Mutating a nanobody against archaeal SRP19

The target is the signal recognition particle 19 kDa protein from Archaea: MGHGDDMVIWLANIDAARSRSEGRKLAKGVSLKGPQLKELSKAAHNIGLQSQRESEKKYPKDRANTDAPLDGRITVTKKYSKSKTLKLLADEVRRLRKEKSDQ

The starting nanobody, numbered sequentially along its chain, is: QVQLVESGGGLVQAGDSLRLSCAASGRTSDIRKMAWFRQAPGKEREFVAAILLIIGVAYYADSVRGRFTISKDNAKNTVNLRMNSLKSEDTAIYYCAASLTYRINGLRPPEQYDYWGQGTQVTVSS

Predicted complex (target, then binder):
Amino acid sequence: MGHGDDMVIWLANIDAARSRSEGRKLAKGVSLKGPQLKELSKAAHNIGLQSQRESEKKYPKDRANTDAPLDGRITVTKKYSKSKTLKLLADEVRRLRKEKSDQ
Amino acid sequence: QVQLVESGGGLVQAGDSLRLSCAASGRTSDIRKMAWFRQAPGKEREFVAAILLIIGVAYYADSVRGRFTISKDNAKNTVNLRMNSLKSEDTAIYYCAASLTYRINGLRPPEQYDYWGQGTQVTVSS
Repeated sequence: MGHGDDMVIWLANIDAARSRSEGRKLAKGVSLKGPQLKELSKAAHNIGLQSQRESEKKYPKDRANTDAPLDGRITVTKKYSKSKTLKLLADEVRRLRKEKSDQ
Repeated sequence: QVQLVESGGGLVQAGDSLRLSCAASGRTSDIRKMAWFRQAPGKEREFVAAILLIIGVAYYADSVRGRFTISKDNAKNTVNLRMNSLKSEDTAIYYCAASLTYRINGLRPPEQYDYWGQGTQVTVSS
């Protein structure tokens, strides 16, 4: 039953092309180039988190910039710290990308 | 392909401690989780402990929580199981297991693990 313990993960949080001031919260070397909500959602499922995509949400620091993209976010079950959750999501997305390219 | 080799088993008395080690070789950078299972005579293989290698988070069976500690050795491809306050009920063959994926059914079912060691015997006498 819901305790309101969901965690918000913005694409900006894990995007290697963003600076930390632009919203990145994971080290650049382990962040993702061109992250997409669909792959984050699949990664969350694969690591045992329930998730919901919100593709039309604008990252808070981008809201005054009409040229900034609608990057979106997912909400996931709060099971680990945000830092650990980002590390797992990035790692699983890289594994999925490698699996797809090996096909 | 990954190979796993356990070591550190032996005969000890109740209340003693042991440290098991599991050395991984082969494509070890692809390993996502490692676990220890055990199998006592006449019983099914049961989950003991697991660790998510990327974030270092550990999980334990209720029967061993507080007594056993699973850990990864830094920069080595070794996972250890420190077993304190051993009981006769801990007597079993202990198996190391590894998986290349995070699977949605968690860490406890043996089917979640792709690679297995040969096992090491732990015998706890009173």

All structures and binding effects here are computed predictions, not measurements.

The first design mutates Tyr102 to Arg in the nanobody's CDR3, and the calculation strongly disfavors it. The tyrosine lies against target Ile47, Leu88 and Glu92 and hydrogen bonds to Asp91. With arginine, no reliable complex emerges. Despite the nearby acids, a flexible, charged chain is probably a poor substitute for a ring covering hydrophobic residues.

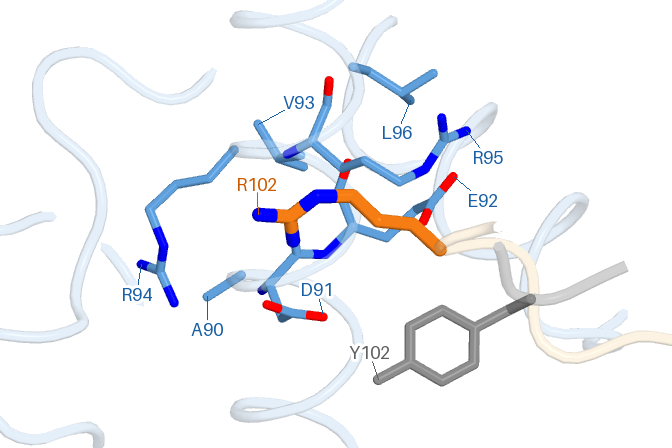
Tyr102 to Arg, overlaid on the baseline pose near target Asp91, Glu92 and Arg95, with the old side chain gray, the new one orange and the target blue. Dashes in these pictures mark polar contacts in a single prediction; the discussion ignores those that don't recur across predictions.

Next come Arg32 to Lys in CDR1, with Ile55 to Val and Tyr59 to Arg in CDR2. The set is heavily disfavored. In the baseline, Arg32 forms a salt bridge with target Asp91, Ile55 touches Tyr80, Lys84 and Leu88, and Tyr59 hydrogen bonds to Tyr80. The variant's placement is uncertain, and any of the three mutations could be responsible.

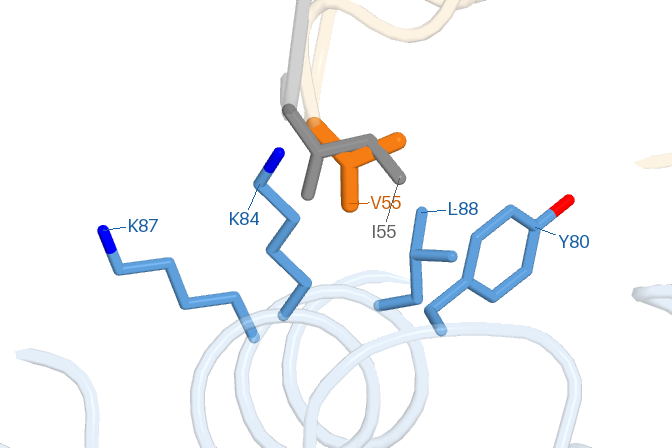
Ile55 to Val, overlaid on the baseline pose beside target Tyr80, Lys84 and Leu88.

Val57 to Glu, in CDR2, is favored by the calculation. Valine simply rests on target Tyr80. Glutamate keeps that contact and adds a salt bridge to target Lys84, which likely explains the gain. Elsewhere, nanobody Ile54 picks up target Leu88, while Arg32 loses its packing against Asp91 but keeps the salt bridge. This design becomes the baseline.

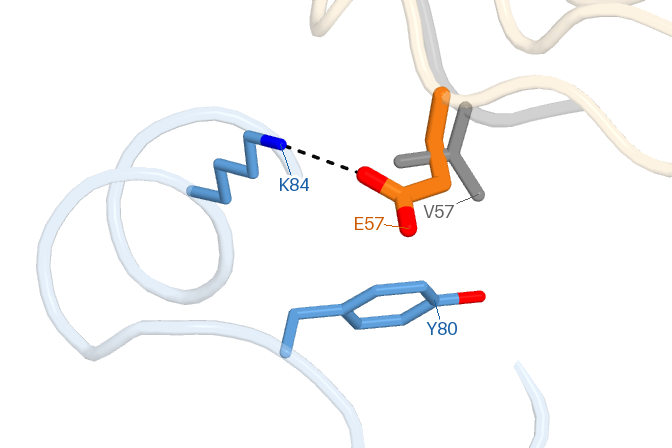
Val57 to Glu, with target Tyr80 and Lys84.

Changing Arg32 to Phe is strongly disfavored. The arginine pairs with target Asp91 and leans on Arg95, whereas the phenylalanine variant finds no convincing position on the target. A ring offers packing surface but no charge, which suggests that the salt bridge matters.

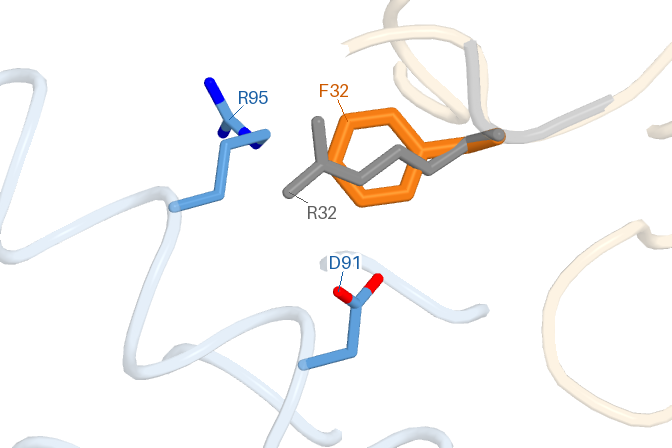
Arg32 to Phe, overlaid on the baseline pose by target Asp91 and Arg95.

Another design combines Arg32 to Leu with Leu100 to Tyr and Ile104 to Leu in CDR3. The calculation disfavors it by a wide margin. Leu100 only grazes target Arg95 in the baseline, and Ile104 sits against His45 and Asn46. No dependable complex is predicted. Losing the Arg32 charge could be enough, so little can be said about the other two mutations.

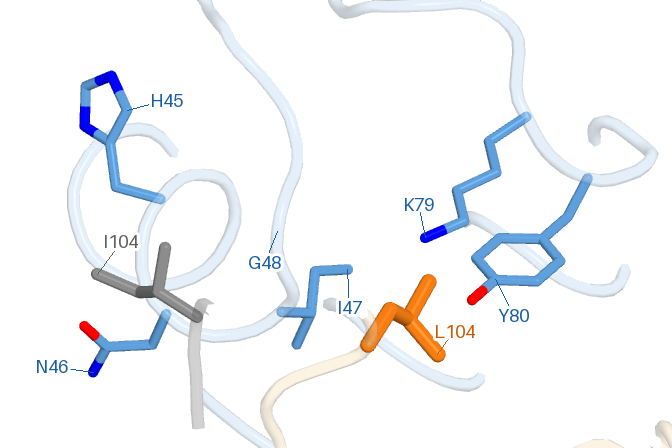
Ile104 to Leu, overlaid on the baseline pose near target His45, Asn46 and Ile47.

Ile55 to Asp together with Ile104 to Val is also sharply disfavored. Ile55 nestles among target Tyr80, Lys84, Lys87 and Leu88. The lysines might seem to invite an acid, but their stems are hydrocarbon, and aspartate would put a charge against a ring and a leucine. Valine also trims the side chain facing target His45 and Asn46. Without a reliable complex, the effects cannot be separated.

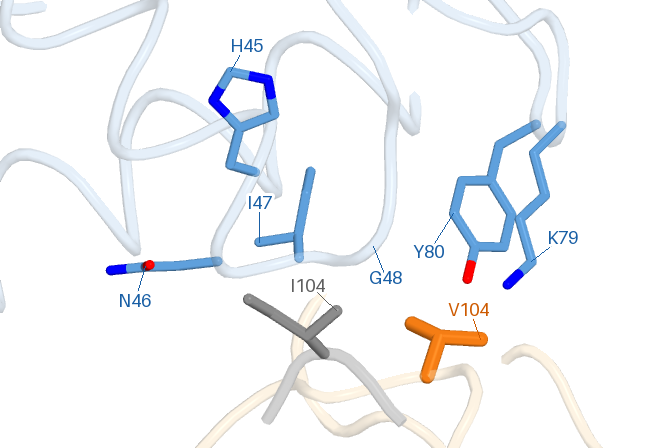
Ile104 to Val, overlaid on the baseline pose near target His45, Asn46 and Ile47.

The following design carries Arg32 to Asn, Ile55 to Trp and Arg103 to Gln, and is strongly disfavored. Arg103, in CDR3, merely brushes target Asn46. The other two mutations seem likelier reasons for the uncertain placement: asparagine cannot form a salt bridge with target Asp91, and tryptophan may crowd the space by Tyr80 and Leu88.

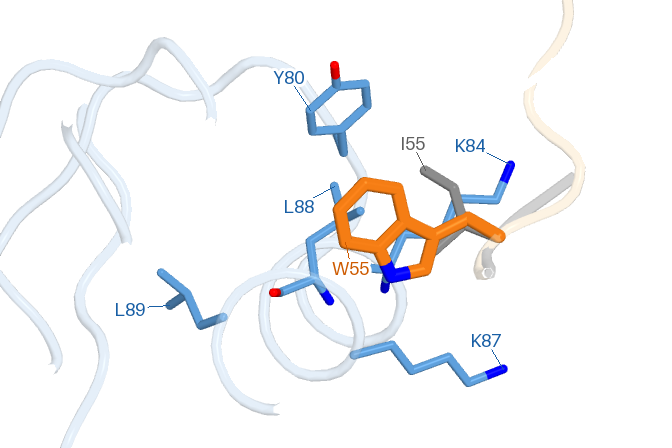
Ile55 to Trp, overlaid on the baseline pose among target Tyr80, Lys84, Lys87 and Leu88.

With Glu57 to Arg, the calculation heavily disfavors the result. Glutamate touches target Tyr80 and pairs with Lys84, and the arginine variant has no well-defined binding position. Since neutral valine supports a complex, the missing salt bridge is unlikely to be the whole story. Repulsion from the lysine or extra bulk probably contributes.

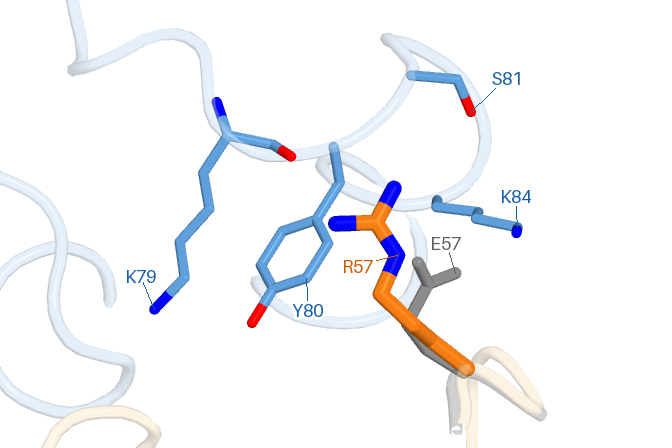
Glu57 to Arg, overlaid on the baseline pose next to target Tyr80 and Lys84.

Asp30 to Leu, Arg32 to Leu and Ile55 to Thr are then made together, and the trio is strongly disfavored. Asp30, in CDR1, has only a glancing contact with target Lys98. The other mutations remove the charge facing target Asp91 and put a smaller, polar residue against Tyr80 and Leu88. Either might explain why no trustworthy complex appears.

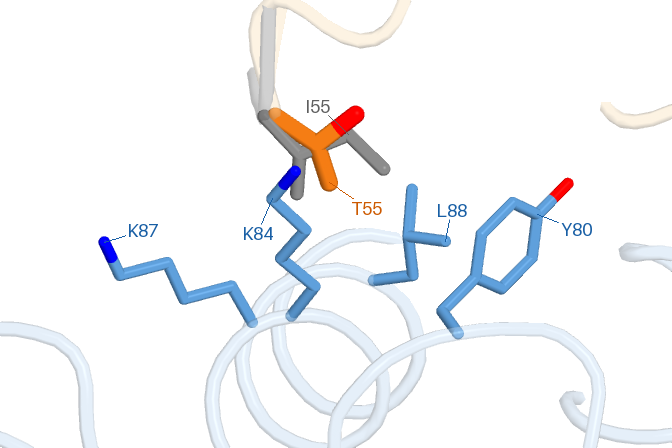
Ile55 to Thr, overlaid on the baseline pose among target Tyr80, Lys84, Lys87 and Leu88.

Pairing Thr101 to Val with Tyr102 to Arg in CDR3 is disfavored, again by a lot. Thr101 rests against target Arg95, and valine is similar in shape but lacks the hydroxyl. The complex cannot be placed reliably, as with Arg102 alone, so losing the ring on target Ile47 and Leu88 is the simplest explanation.

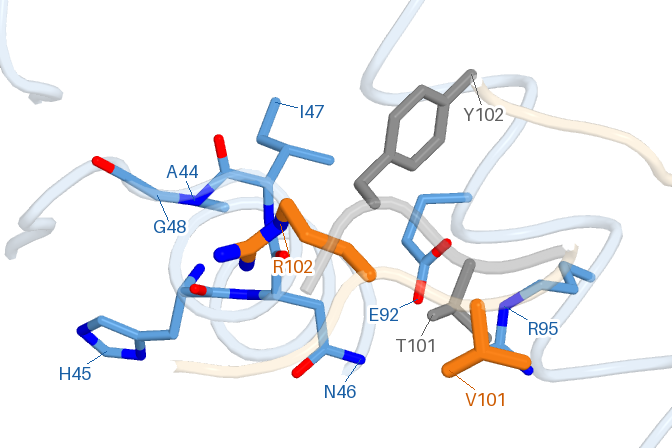
Thr101 to Val and Tyr102 to Arg, overlaid on the baseline pose near target Ile47, Glu92 and Arg95.

The calculation favors the next pair, Ile54 to Leu in CDR2 and Arg108 to Lys in CDR3. Leucine keeps isoleucine's contacts with target Leu88 and Asp91 and also reaches Lys87, perhaps because it branches farther from the backbone. Neither residue at nanobody position 108 contacts the target consistently. Leu54 is thus the likelier contributor, though it is not tested alone. Both mutations enter the baseline.

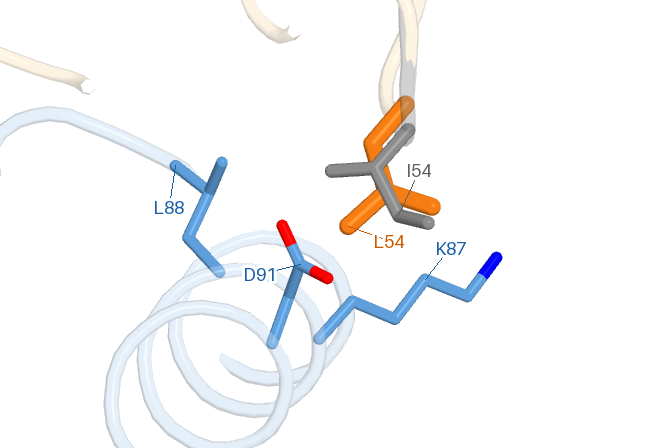
Ile54 to Leu, with target Lys87, Leu88 and Asp91.

Ile55 to Met, on its own, is strongly disfavored. Isoleucine fits against target Tyr80, Lys84 and Leu88, while methionine leaves the binding position uncertain. Both are hydrophobic, so this site seems to depend on isoleucine's particular size and branched shape.

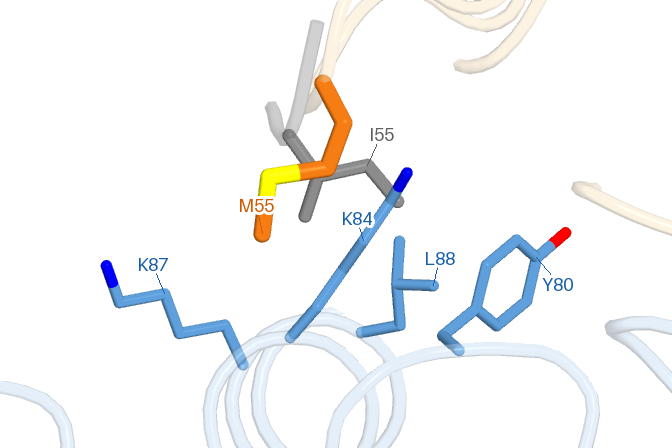
Ile55 to Met, with target Tyr80, Lys84, Lys87 and Leu88.

A design with only Arg32 to Asn is heavily disfavored too. Asparagine is polar, but it is short and neutral, and no credible complex results. Together with the phenylalanine design, this points to a need for both reach and positive charge opposite target Asp91.

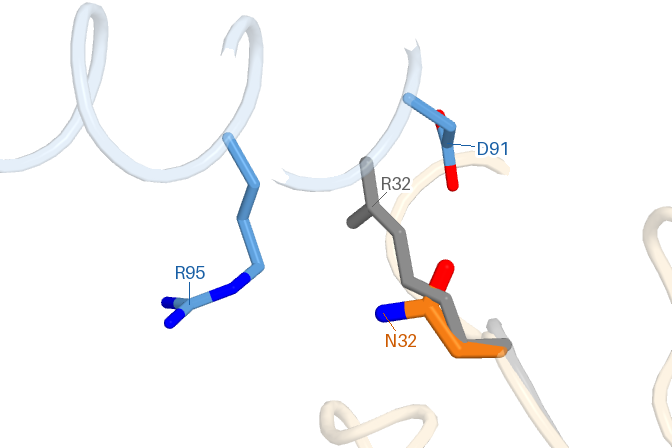
Arg32 to Asn, overlaid on the baseline pose by target Asp91 and Arg95.

Leu52 to Ile in CDR2, with Thr101 to Arg and Gly106 to Ser in CDR3, is favored by the calculation. Arg101 keeps threonine's contact with target Arg95 and adds a salt bridge to Glu99, which may offset having two positive charges close together. Nanobody residue 52 trades a faint touch on target Tyr80 for one on Leu88, and residue 106 has no lasting contact before or after.

Other CDR3 contacts shift as well. The backbones of Arg103 and Ile104 now hydrogen bond to the backbone of target Ile47, Ile104 gains Leu49, and Tyr102 loses Glu92. No single mutation can be credited, and all three carry forward into the baseline.

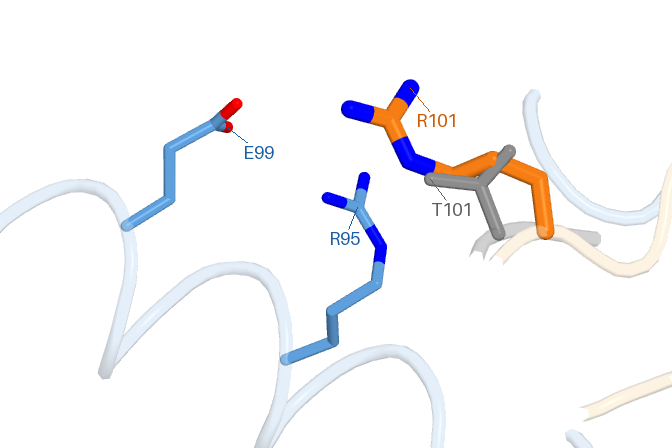
Thr101 to Arg, with target Arg95 and Glu99.

Combining Glu57 to Met with Ile104 to Arg is strongly disfavored. Methionine gives up the salt bridge to target Lys84. Ile104 now lies against target Ile47, Gly48, Leu49, Lys79 and Tyr80, a largely nonpolar patch with a positive neighbor, which would seem to suit arginine poorly. The complex is too uncertain to show which mutation matters more.

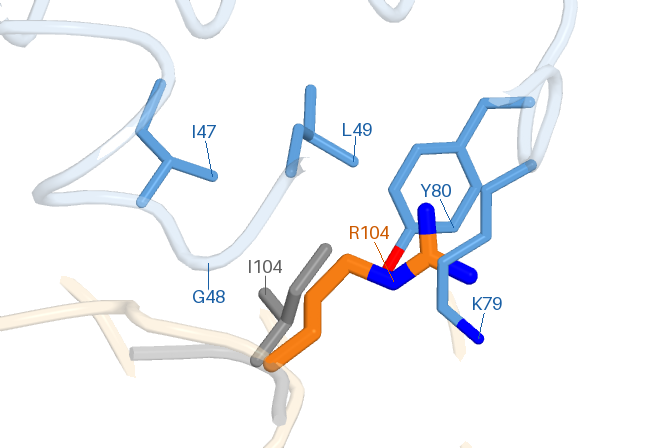
Ile104 to Arg, overlaid on the baseline pose by target Ile47, Leu49, Lys79 and Tyr80.

Gln112 to Glu and Asp114 to Gln, both in CDR3, are neither favored nor disfavored to any clear degree. Neither position holds a contact with the target before or after. Nanobody Arg27 comes near the like-charged target Lys98, and Asn105 loses its contact with target Gly48, with little net effect. The baseline stays as it is.

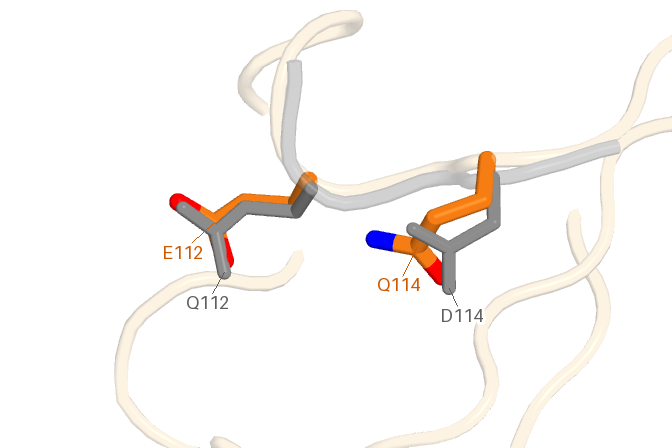
Gln112 to Glu and Asp114 to Gln, with no target residue close enough to draw.

The best design overall carries Leu52 to Ile, Ile54 to Leu, Val57 to Glu, Thr101 to Arg, Gly106 to Ser and Arg108 to Lys. The calculation strongly favors it over the start and predicts its interface with confidence.

Its sequence is: QVQLVESGGGLVQAGDSLRLSCAASGRTSDIRKMAWFRQAPGKEREFVAAIILLIGEAYYADSVRGRFTISKDNAKNTVNLRMNSLKSEDTAIYYCAASLRYRINSLKPPEQYDYWGQGTQVTVSS

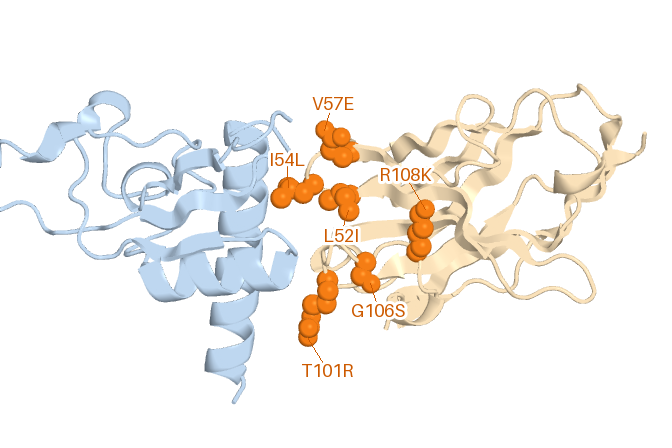
The whole final complex, with the target pale blue, the nanobody pale orange and the side chains that differ from the start as orange spheres.

Against this target, the predictions favor a hydrophobic center flanked by matched charges. Nanobody Leu54, Ile55 and Tyr102 share target Leu88, with Tyr102 also covering Ile47 and hydrogen bonding to Asp91. Tyr59 hydrogen bonds to target Tyr80, and Ile104 lies along the loop at Gly48 and Leu49, anchored with Arg103 by backbone bonds to Ile47. Around these, the favored charges are Arg32 facing target Asp91, Glu57 facing Lys84 and, with less direct evidence, Arg101 facing Glu99.

The predictions argue against removing the charge at nanobody position 32, putting arginine at 57 or 102, or replacing Ile55, even with another hydrophobic residue like methionine. Every design that changes Tyr59 or Ile104 is also disfavored, but always alongside other mutations, so the case for keeping those two is less certain.